Student: How does a binder grip a surface where acidic side chains lie among aromatic and aliphatic ones, with lysine and arginine on the loops nearby? The target is a DUF3558 domain-containing protein from Nocardia, and the binder is a nanobody.

Target sequence: MPDDVITKIGFDPSTRKRGSDMIAEYSFLTCDFWNSNDETLQLDSGNISLDEDKQKYAGKFQSLSINGRDAIQVPQKTEADECAIDMRTKSGYFGVDIIVHTQGQLAGLKPCDHIVEAATALEPTIGKDN

Starting nanobody: QVQLVETGGGSVQAGDSLTLSCAASERLSRINAVGWYRQVPGKEREPVAALRLRRDFTNYADSVEGRFTISRDNAKNTMYLRMSSLKPEDTAVYYCAADVYRSKGDGYDYWGQGTQVTVSS

Modelled complex:
């Protein structure tokens, strides 16, 4: 993931961390970034189709288009301070999650406020034919 | 800091089921991922199962896939490992581990003290 795209959407590329839930040879890749506003950006790439993802979030998601790519937006109800956009790929979906932690919440940050902008900036990195 | 306490270990017969619990000192909403590891004396600790709490992504070691299930209960701040069709080869000390958001480094930063599981043939 290019550092300039991470910086553009408000996160620190030097905080890059591979997901610790990974056991070798699993089909999901996750990567975290955070910033000085107590927010985490979490990127997920895997082979669960967007249609399967829609079933998981039935009744909770909003359909949308990101640069012409089919996507859904999912605000997490029980965790009030998370928001996600999942974008269709050939092999599954590419997920963009923003989590706002305690200090960001106290500062009034809302995770869904910039999620479309973040997904829009990240979408080109998926590749036009994917 | 996150404290993790495993319970539910014990001695069972091959083919039995057993559920391990891992109680956390933090709300599960603050925890990014959890894992279960096991260790036989004289061997390296090996991964068994992992759960990413944000999306409930699960991963299992090949040796336990289809027999073990990792899960959680947010109201109780507790994660579980349900083990079925147990084999003598599953005998080990089982540890739960957690990764919190914004922690440094790869891997799990917090570990429990372990609980013994013994499976007799």
């Amino acid at each position: 993931m290019p550092d300039d795209v991470i910086t553009k959407i408000g996160f620190d590329p030097s905080t890059r961390k591979r997901g610790s839930d990974m056991i070798a040879e699993y089909s999901f890749l996750t990567c975290d970034f955070w910033n000085s506003n107590d927010e985490t950006l979490q990127l997920d790439s895997g082979n669960i189709s967007l249609d399967e993802d829609k079933q998981k979030y039935a009744g909770k998601f909003q359909s949308l288009s990101i640069n012409g790519r089919d996507a859904i937006q999912v605000p997490q109800k029980t965790e009030a301070d998370e928001c996600a956009i999942d974008m269709r790929t050939k092999s599954g979906y590419f997920g963009v999650d923003i989590i706002v932690h305690t200090q960001g919440q106290l500062a009034g940050l809302k995770p869904c406020d910039h999620i479309v902008e973040a997904a829009t900036a990240l979408e080109p990195t998926i590749g036009k034919d994917n | 800091q996150v404290q993790l306490v495993e319970t539910g270990g014990g001695s069972v017969q091959a083919g039995d089921s057993l559920t391990l619990s891992c109680a956390a000192s933090e709300r599960l909403s603050r925890i990014n991922a959890v894992g279960w590891y096991r260790q036989v004396p004289g061997k390296e600790r090996e991964p068994v199962a992992a759960l990413r709490l944000r999306r409930d992504f699960t991963n299992y070691a090949d040796s336990v896939e289809g027999r073990f299930t990792i899960s959680r209960d947010n109201a109780k701040n507790t994660m579980y490992l349900r083990m079925s069709s147990l084999k003598p080869e599953d005998t080990a000390v089982y540890y739960c581990a957690a990764d919190v958001y914004r922690s440094k480094g790869d891997g799990y930063d917090y570990w429990g003290q372990g609980t013994q599981v013994t499976v007799s043939s």

Tutor: It has to balance charge pairing and nonpolar packing against the cost of stripping water from polar groups. Every structure here, and every verdict on whether binding rises, falls or holds, is computed rather than measured. Numbering runs sequentially along each chain, without an antibody scheme. Each mutant is compared with the incumbent, the best design so far.

Student: The binder's Leu53, in CDR2, has no stable contact with the target. Would you rate L53T as positive, negative or null for affinity?

Tutor: Null, by prediction. Threonine finds no lasting partner either, which probably explains why a smaller, more polar side chain matters so little. The starting design remains the incumbent.

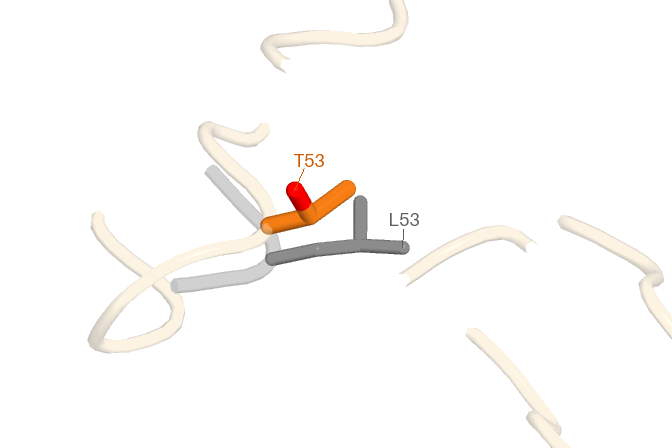
L53T, with no target residue near enough to draw; close-ups show the old side chain in gray, the new one in orange and target residues in blue. Only one of the repeated predictions is pictured each time, with dashes for its possible hydrogen bonds; the text follows the consensus of the predictions, so the two can differ.

Student: Arg55, also in the binder's CDR2, forms salt bridges with the target's Asp44, Asp86 and Asp97, plus a backbone hydrogen bond with its Lys56. Does R55Y make it bind better?

Tutor: No, it is predicted to bind worse, and no reliable bound arrangement emerges. Tyrosine can donate a hydrogen bond, but presumably cannot replace a positive charge among clustered carboxylates.

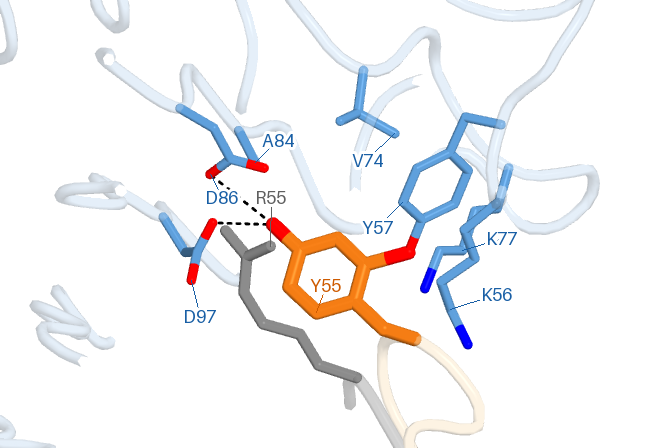
R55Y, with target residues including Lys56, Asp86 and Asp97.

Student: Rank R55T, which puts a small hydroxyl side chain at that same acidic cluster, against the incumbent.

Tutor: The incumbent is expected to bind more strongly. Again the complex cannot be modelled with confidence. Threonine lacks both the charge and the reach of arginine, a plausible reason. Arg55 stays.

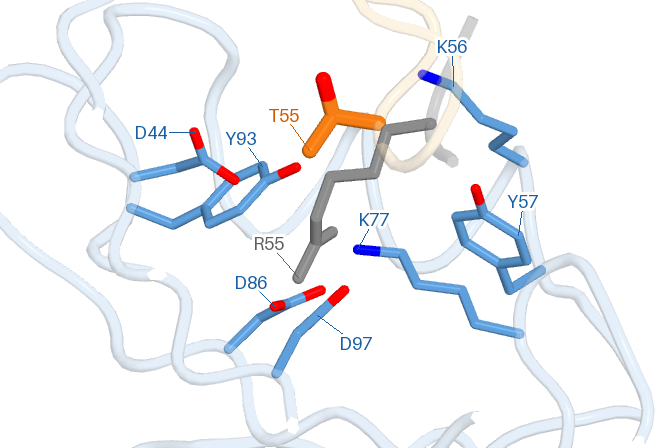
R55T, with target residues including Asp44, Asp86 and Asp97.

Student: The binder's Asn59, in CDR2, rests against the target's Ile23 and Tyr26. Does N59A compromise recognition?

Tutor: No, predicted recognition is unaffected. Alanine keeps the contact with Ile23 and loses Tyr26, while the binder's framework Pro47 picks up the target's Met22. The amide seems dispensable, but removing it earns nothing, so the incumbent stands.

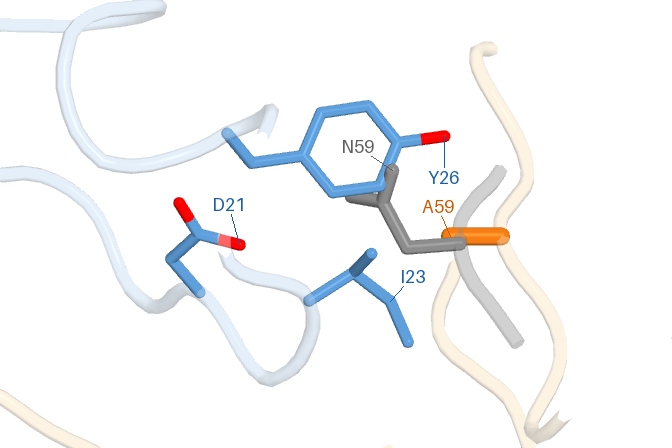
N59A, with the target's Asp21, Ile23 and Tyr26.

Student: In CDR2, the binder's Arg52 lies against the target's Asp21, Thr30 and Gln42, forming a salt bridge with the first and hydrogen bonds with the others. Is R52L harmful or helpful?

Tutor: Roughly neutral in the prediction, so it is not adopted. Leucine packs against the target's Phe28 and Thr30. Arginine's polar bonds go, as do hydrogen bonds from the binder's Asn32 to the target's Asp32 and from its Ser103 to the target's Lys17. Nonpolar packing may make up the difference.

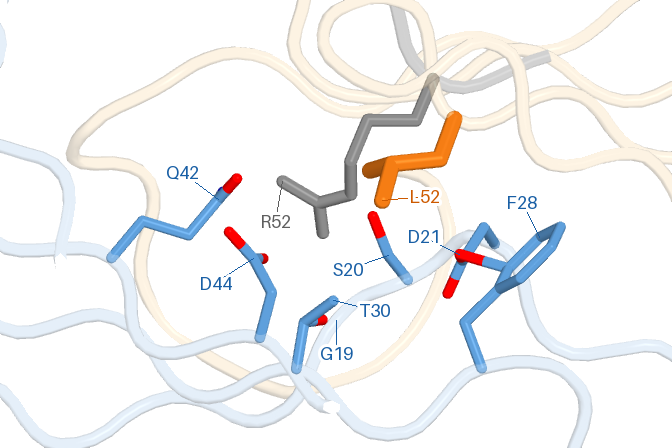
R52L, with target residues including Asp21, Phe28, Thr30 and Gln42.

Student: The binder's Gly107, in CDR3, only grazes the target's Ser20. Might G107Y make this a weaker binder?

Tutor: Not weaker, just equivalent, as modelled. The nanobody shifts position, leaving the tyrosine brushing the target's Asp32, Thr40 and His101. The binder's Tyr101 gains hydrogen bonds to the target's Trp34 and Asp38, while the binder's Asp99 loses its salt bridge to the target's Lys17. These and other exchanges apparently cancel, and glycine stays.

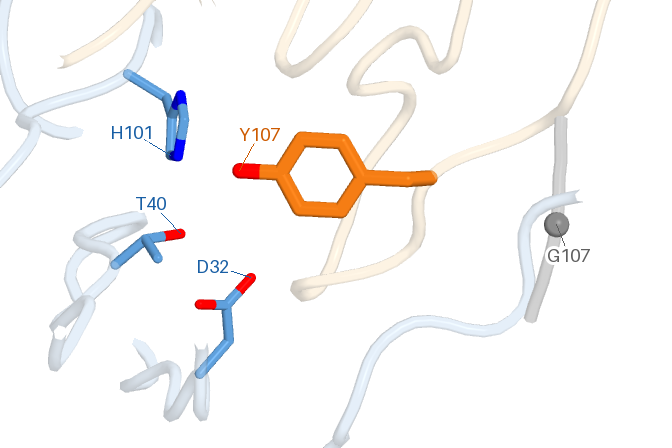
G107Y, with the old binder laid onto the new pose and the target's Asp32, Thr40 and His101.

Student: Next door, the binder's Asp106 sits at the fringe of the target's Lys17 and Arg18. How would you rate D106W for affinity?

Tutor: Negative, most likely, in the prediction. Tryptophan lies against Arg18, and the binder's Arg27 gains a salt bridge with the target's Glu79, so the contacts do not explain the decline. Perhaps a negative charge suits this basic loop even without a close pairing. Asp106 is retained.

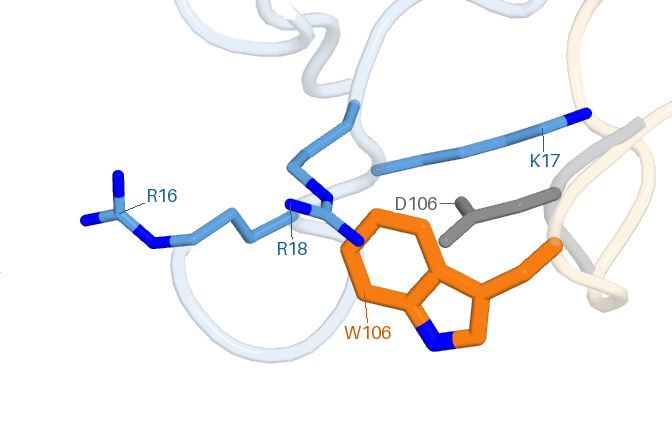
D106W, with the target's Arg16, Lys17 and Arg18.

Student: The binder's Gly105, also in CDR3, makes only glancing contact with the target's Lys17. Does G105T improve binding?

Tutor: No, computed binding stays about the same. Thr105 makes a backbone hydrogen bond with Lys17, while the binder's Ser103 loses one. The bond seems simply to move along the loop, and the incumbent is unchanged.

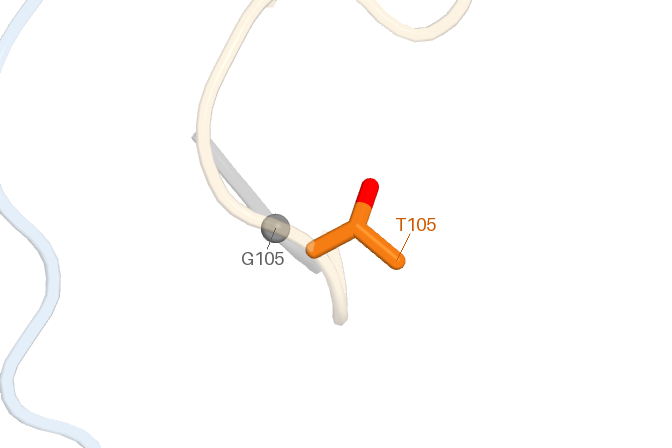
G105T, with no target residue near enough to draw.

Student: The binder's Asp99, in CDR3, has a salt bridge to the target's Lys17 and both touches and hydrogen-bonds to its Ser20. Which binds more strongly, D99Q or the incumbent?

Tutor: Neither; the predictions look equivalent, although glutamine holds no persistent contact. Polar bonds may barely repay the cost of displacing water, so losing these could be cheap. Asp99 remains.

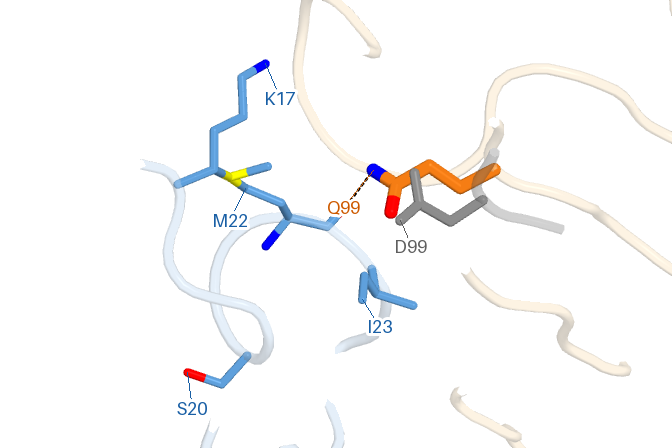
D99Q, with the target's Lys17, Ser20, Met22 and Ile23.

Student: Arg102, in the binder's CDR3, leans on the target's Trp34 and forms a salt bridge with its Asp38. Does R102E compromise recognition?

Tutor: No, predicted recognition improves, and this mutant becomes the incumbent. Glutamate still leans on Trp34, but now puts a negative charge near Asp38, which would ordinarily be unfavorable. The contacts do not account for the gain. They do suggest that the original salt bridge is dispensable.

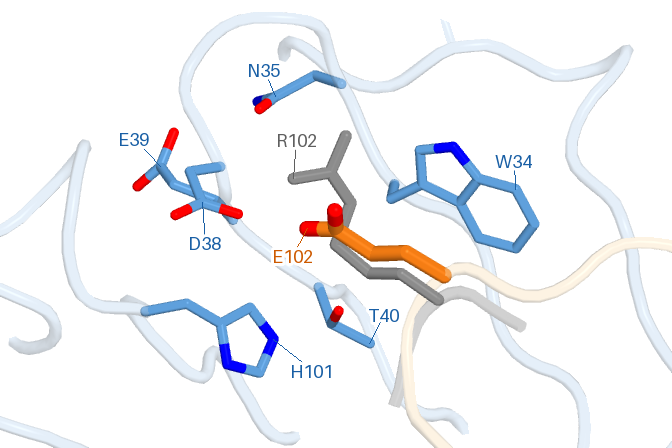
R102E, with target residues including Trp34, Asp38 and Glu39.

Student: The binder's Tyr108, in CDR3, packs against the target's Ser20 and hydrogen-bonds to its backbone. Is Y108F harmful or helpful to the complex?

Tutor: Helpful, as computed, so the incumbent now carries R102E/Y108F. The ring stays against Ser20 without the hydrogen bond. The binder's Gly107 gains a backbone-to-backbone hydrogen bond with the target's Arg18, and its Phe57 reaches the target's Ile48, though its Arg52 loses the salt bridge to the target's Asp21. Dropping the hydroxyl may let the loops settle more comfortably.

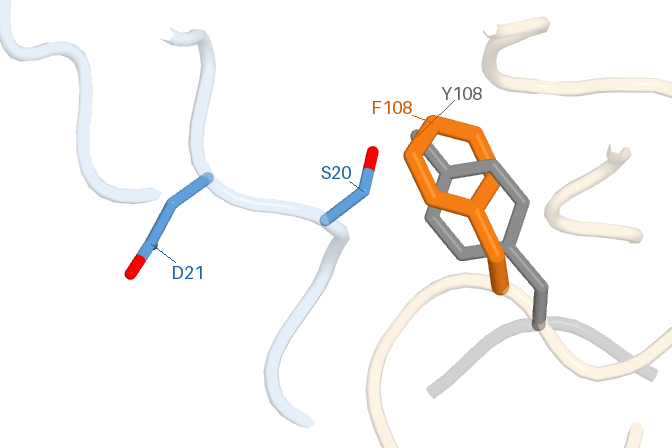
Y108F, with the target's Ser20 and Asp21.

Student: In this incumbent, the binder's Arg55 keeps its aspartate partners and its bond with the target's Lys56, and also hydrogen-bonds to the target's Tyr93. Would R55L make a weaker binder?

Tutor: Yes, far weaker by prediction. Leucine packs against the target's Phe28 and Asp44 and preserves the backbone bond with Lys56, but the salt bridges and the Tyr93 bond vanish. A nonpolar side chain probably shields the carboxylates from water without compensating their charge.

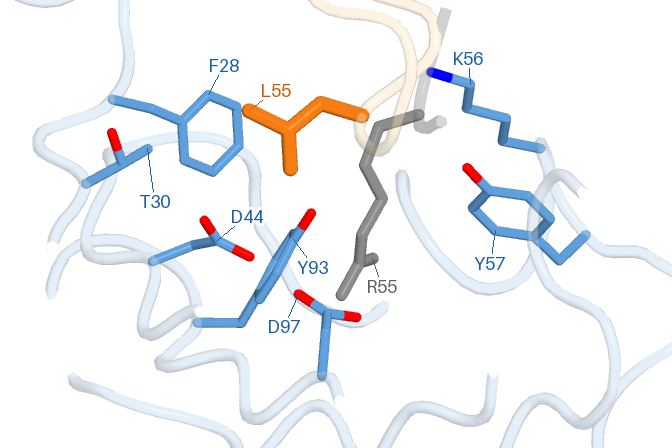
R55L, with target residues including Phe28, Asp44, Lys56 and Asp97.

Student: And R55V, a shorter, branched side chain facing those aspartates: positive, negative or null?

Tutor: Strongly negative for predicted affinity, with no dependable placement on the target. Aromatic, small polar and aliphatic replacements all lose ground here, and all lack a positive charge. I infer that charge, delivered on a long side chain, is what matters. The incumbent keeps Arg55.

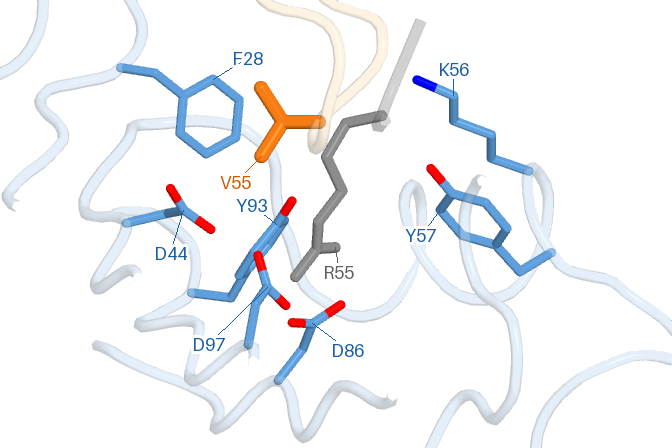
R55V, with target residues including Asp44, Asp86, Tyr93 and Asp97.

Student: The binder's Phe57, in CDR2, sits against the target's Phe28 and Ile48. Does F57Y make it bind better?

Tutor: Yes, predicted binding goes up, and the incumbent becomes F57Y/R102E/Y108F. The ring keeps both contacts, and the new hydroxyl can hydrogen-bond to the target's Tyr93. Adding a polar partner without sacrificing packing is the likely benefit. Other bonds rearrange too: the binder's Arg52 trades the target's Gln42 and Asp44 for the backbone of its Ser20.

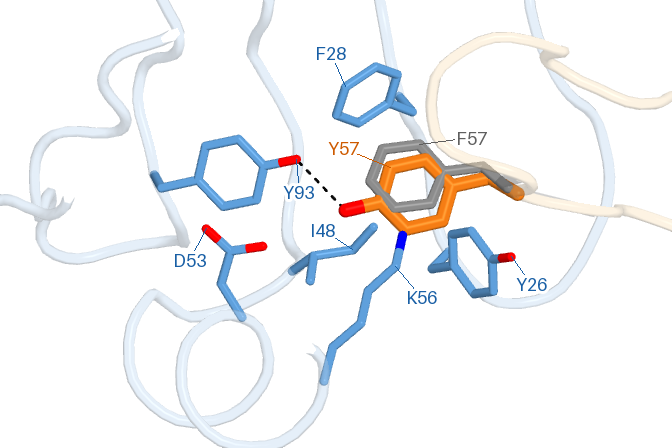
F57Y, with target residues including Phe28, Ile48 and Tyr93.

Student: Tyr101, in the binder's CDR3, rests on the target's Ile99 and His101. How does Y101N rank against the incumbent?

Tutor: The incumbent is predicted to bind much more strongly, and stays. Asparagine instead touches and hydrogen-bonds to the target's Thr40. The binder's Arg54 also loses its salt bridge with the target's Glu82. New hydrogen bonds, here and elsewhere, apparently cannot replace a broad ring covering Ile99 and His101.

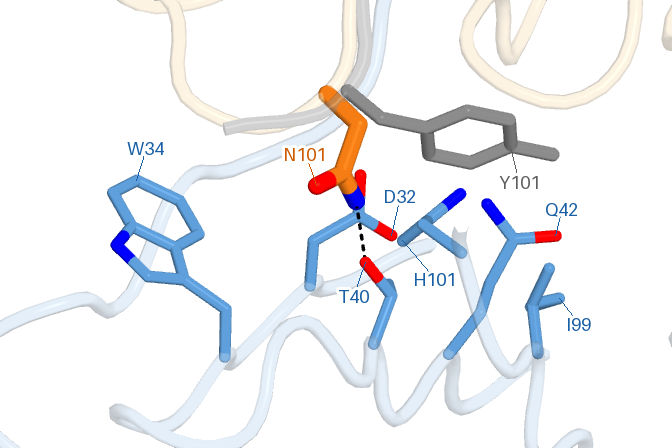
Y101N, with target residues including Thr40, Ile99 and His101.

Student: The binder's Asp109, in CDR3, hardly reaches the target's Lys17. Does D109S compromise recognition?

Tutor: No, modelled recognition is about the same. Serine has no regular partner, and hydrogen bonds from the binder's Asp99 and Gly105 to the target's Ser20 and Lys17, respectively, drop out. The position seems peripheral, and the substitution is not kept.

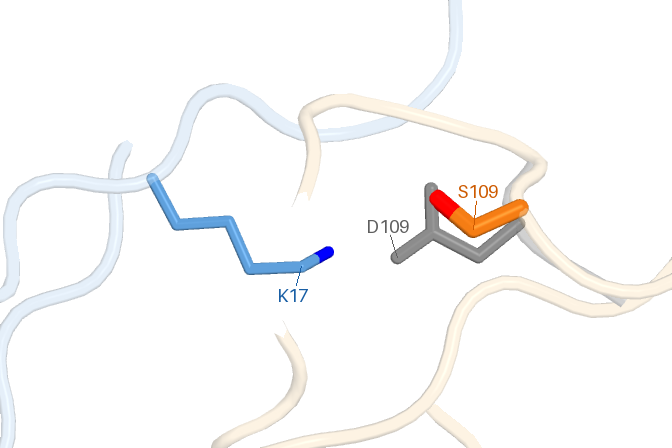
D109S, with the target's Lys17.

Student: The binder's Arg52 now hydrogen-bonds to the backbone at the target's Ser20 and Phe28, and packs against Phe28. Is R52N harmful or helpful?

Tutor: Very harmful in the prediction, which yields no trustworthy binding position. Leucine is tolerated in the starting design, so charge alone is an unlikely explanation. Asparagine may be too short for arginine's bonds and too polar for leucine's packing, although the two substitutions are made in different backgrounds. Arg52 stays.

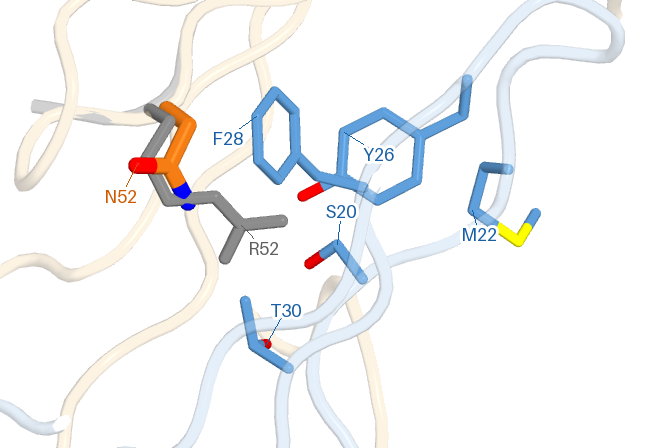
R52N, with target residues including Ser20, Phe28 and Thr30.

Student: The binder's Gly107 now shares a backbone hydrogen bond with the target's Arg18. Might G107S weaken binding?

Tutor: Yes, predicted binding is far weaker. Serine keeps no steady contact, and the binder's Arg52 and Tyr57 lose their packing on the target's Phe28 and Ile48, respectively. Glycine probably permits the close approach or backbone shape that the Arg18 bond needs. The tolerated G107Y arises in a design without that bond, and comes with a shifted pose.

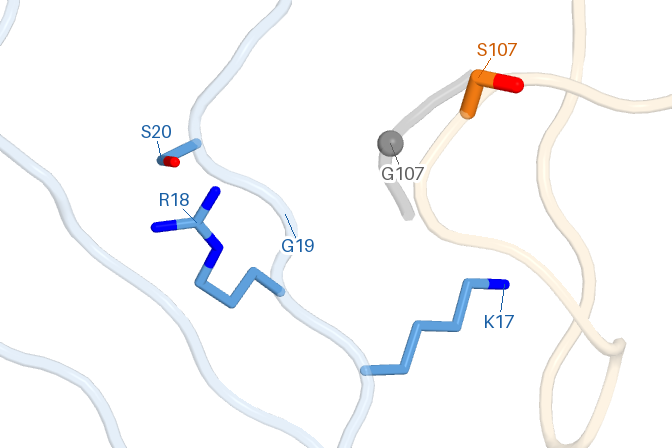
G107S, with the target's Lys17, Arg18, Gly19 and Ser20.

Student: Which design is best overall, and what does this target want?

Tutor: F57Y/R102E/Y108F, which is predicted to bind far better than the start and has a confidently modelled interface.

Final nanobody: QVQLVETGGGSVQAGDSLTLSCAASERLSRINAVGWYRQVPGKEREPVAALRLRRDYTNYADSVEGRFTISRDNAKNTMYLRMSSLKPEDTAVYYCAADVYESKGDGFDYWGQGTQVTVSS

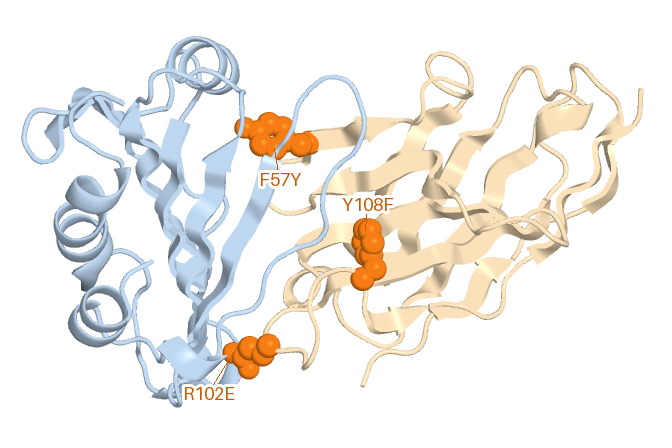
The whole final complex, with the target in pale blue, the binder in pale orange and the side chains changed by F57Y/R102E/Y108F as orange spheres.

The predictions favor a CDR2 anchored by Arg55, whose long, positive side chain meets the target's Asp44, Asp86 and Asp97. Beside it, binder position 57 prefers tyrosine, covering the target's Phe28 and Ile48 while bonding to its Tyr93. Binder position 52 seems to need reach or nonpolar bulk against Phe28, with arginine the supported choice in the final design.

In CDR3, they favor an aromatic ring at 101 over the target's Ile99 and His101, phenylalanine at 108 against its Ser20, and glycine at 107 along the backbone of its Arg18. Glutamate beats arginine at 102, for reasons the contacts leave open. Binder positions 53, 59, 99, 105 and 109 each tolerate the one substitution tried.

They argue against uncharged residues at binder position 55, asparagine at 52 or 101, tryptophan for Asp106, and a side chain at 107 once its backbone engages the target.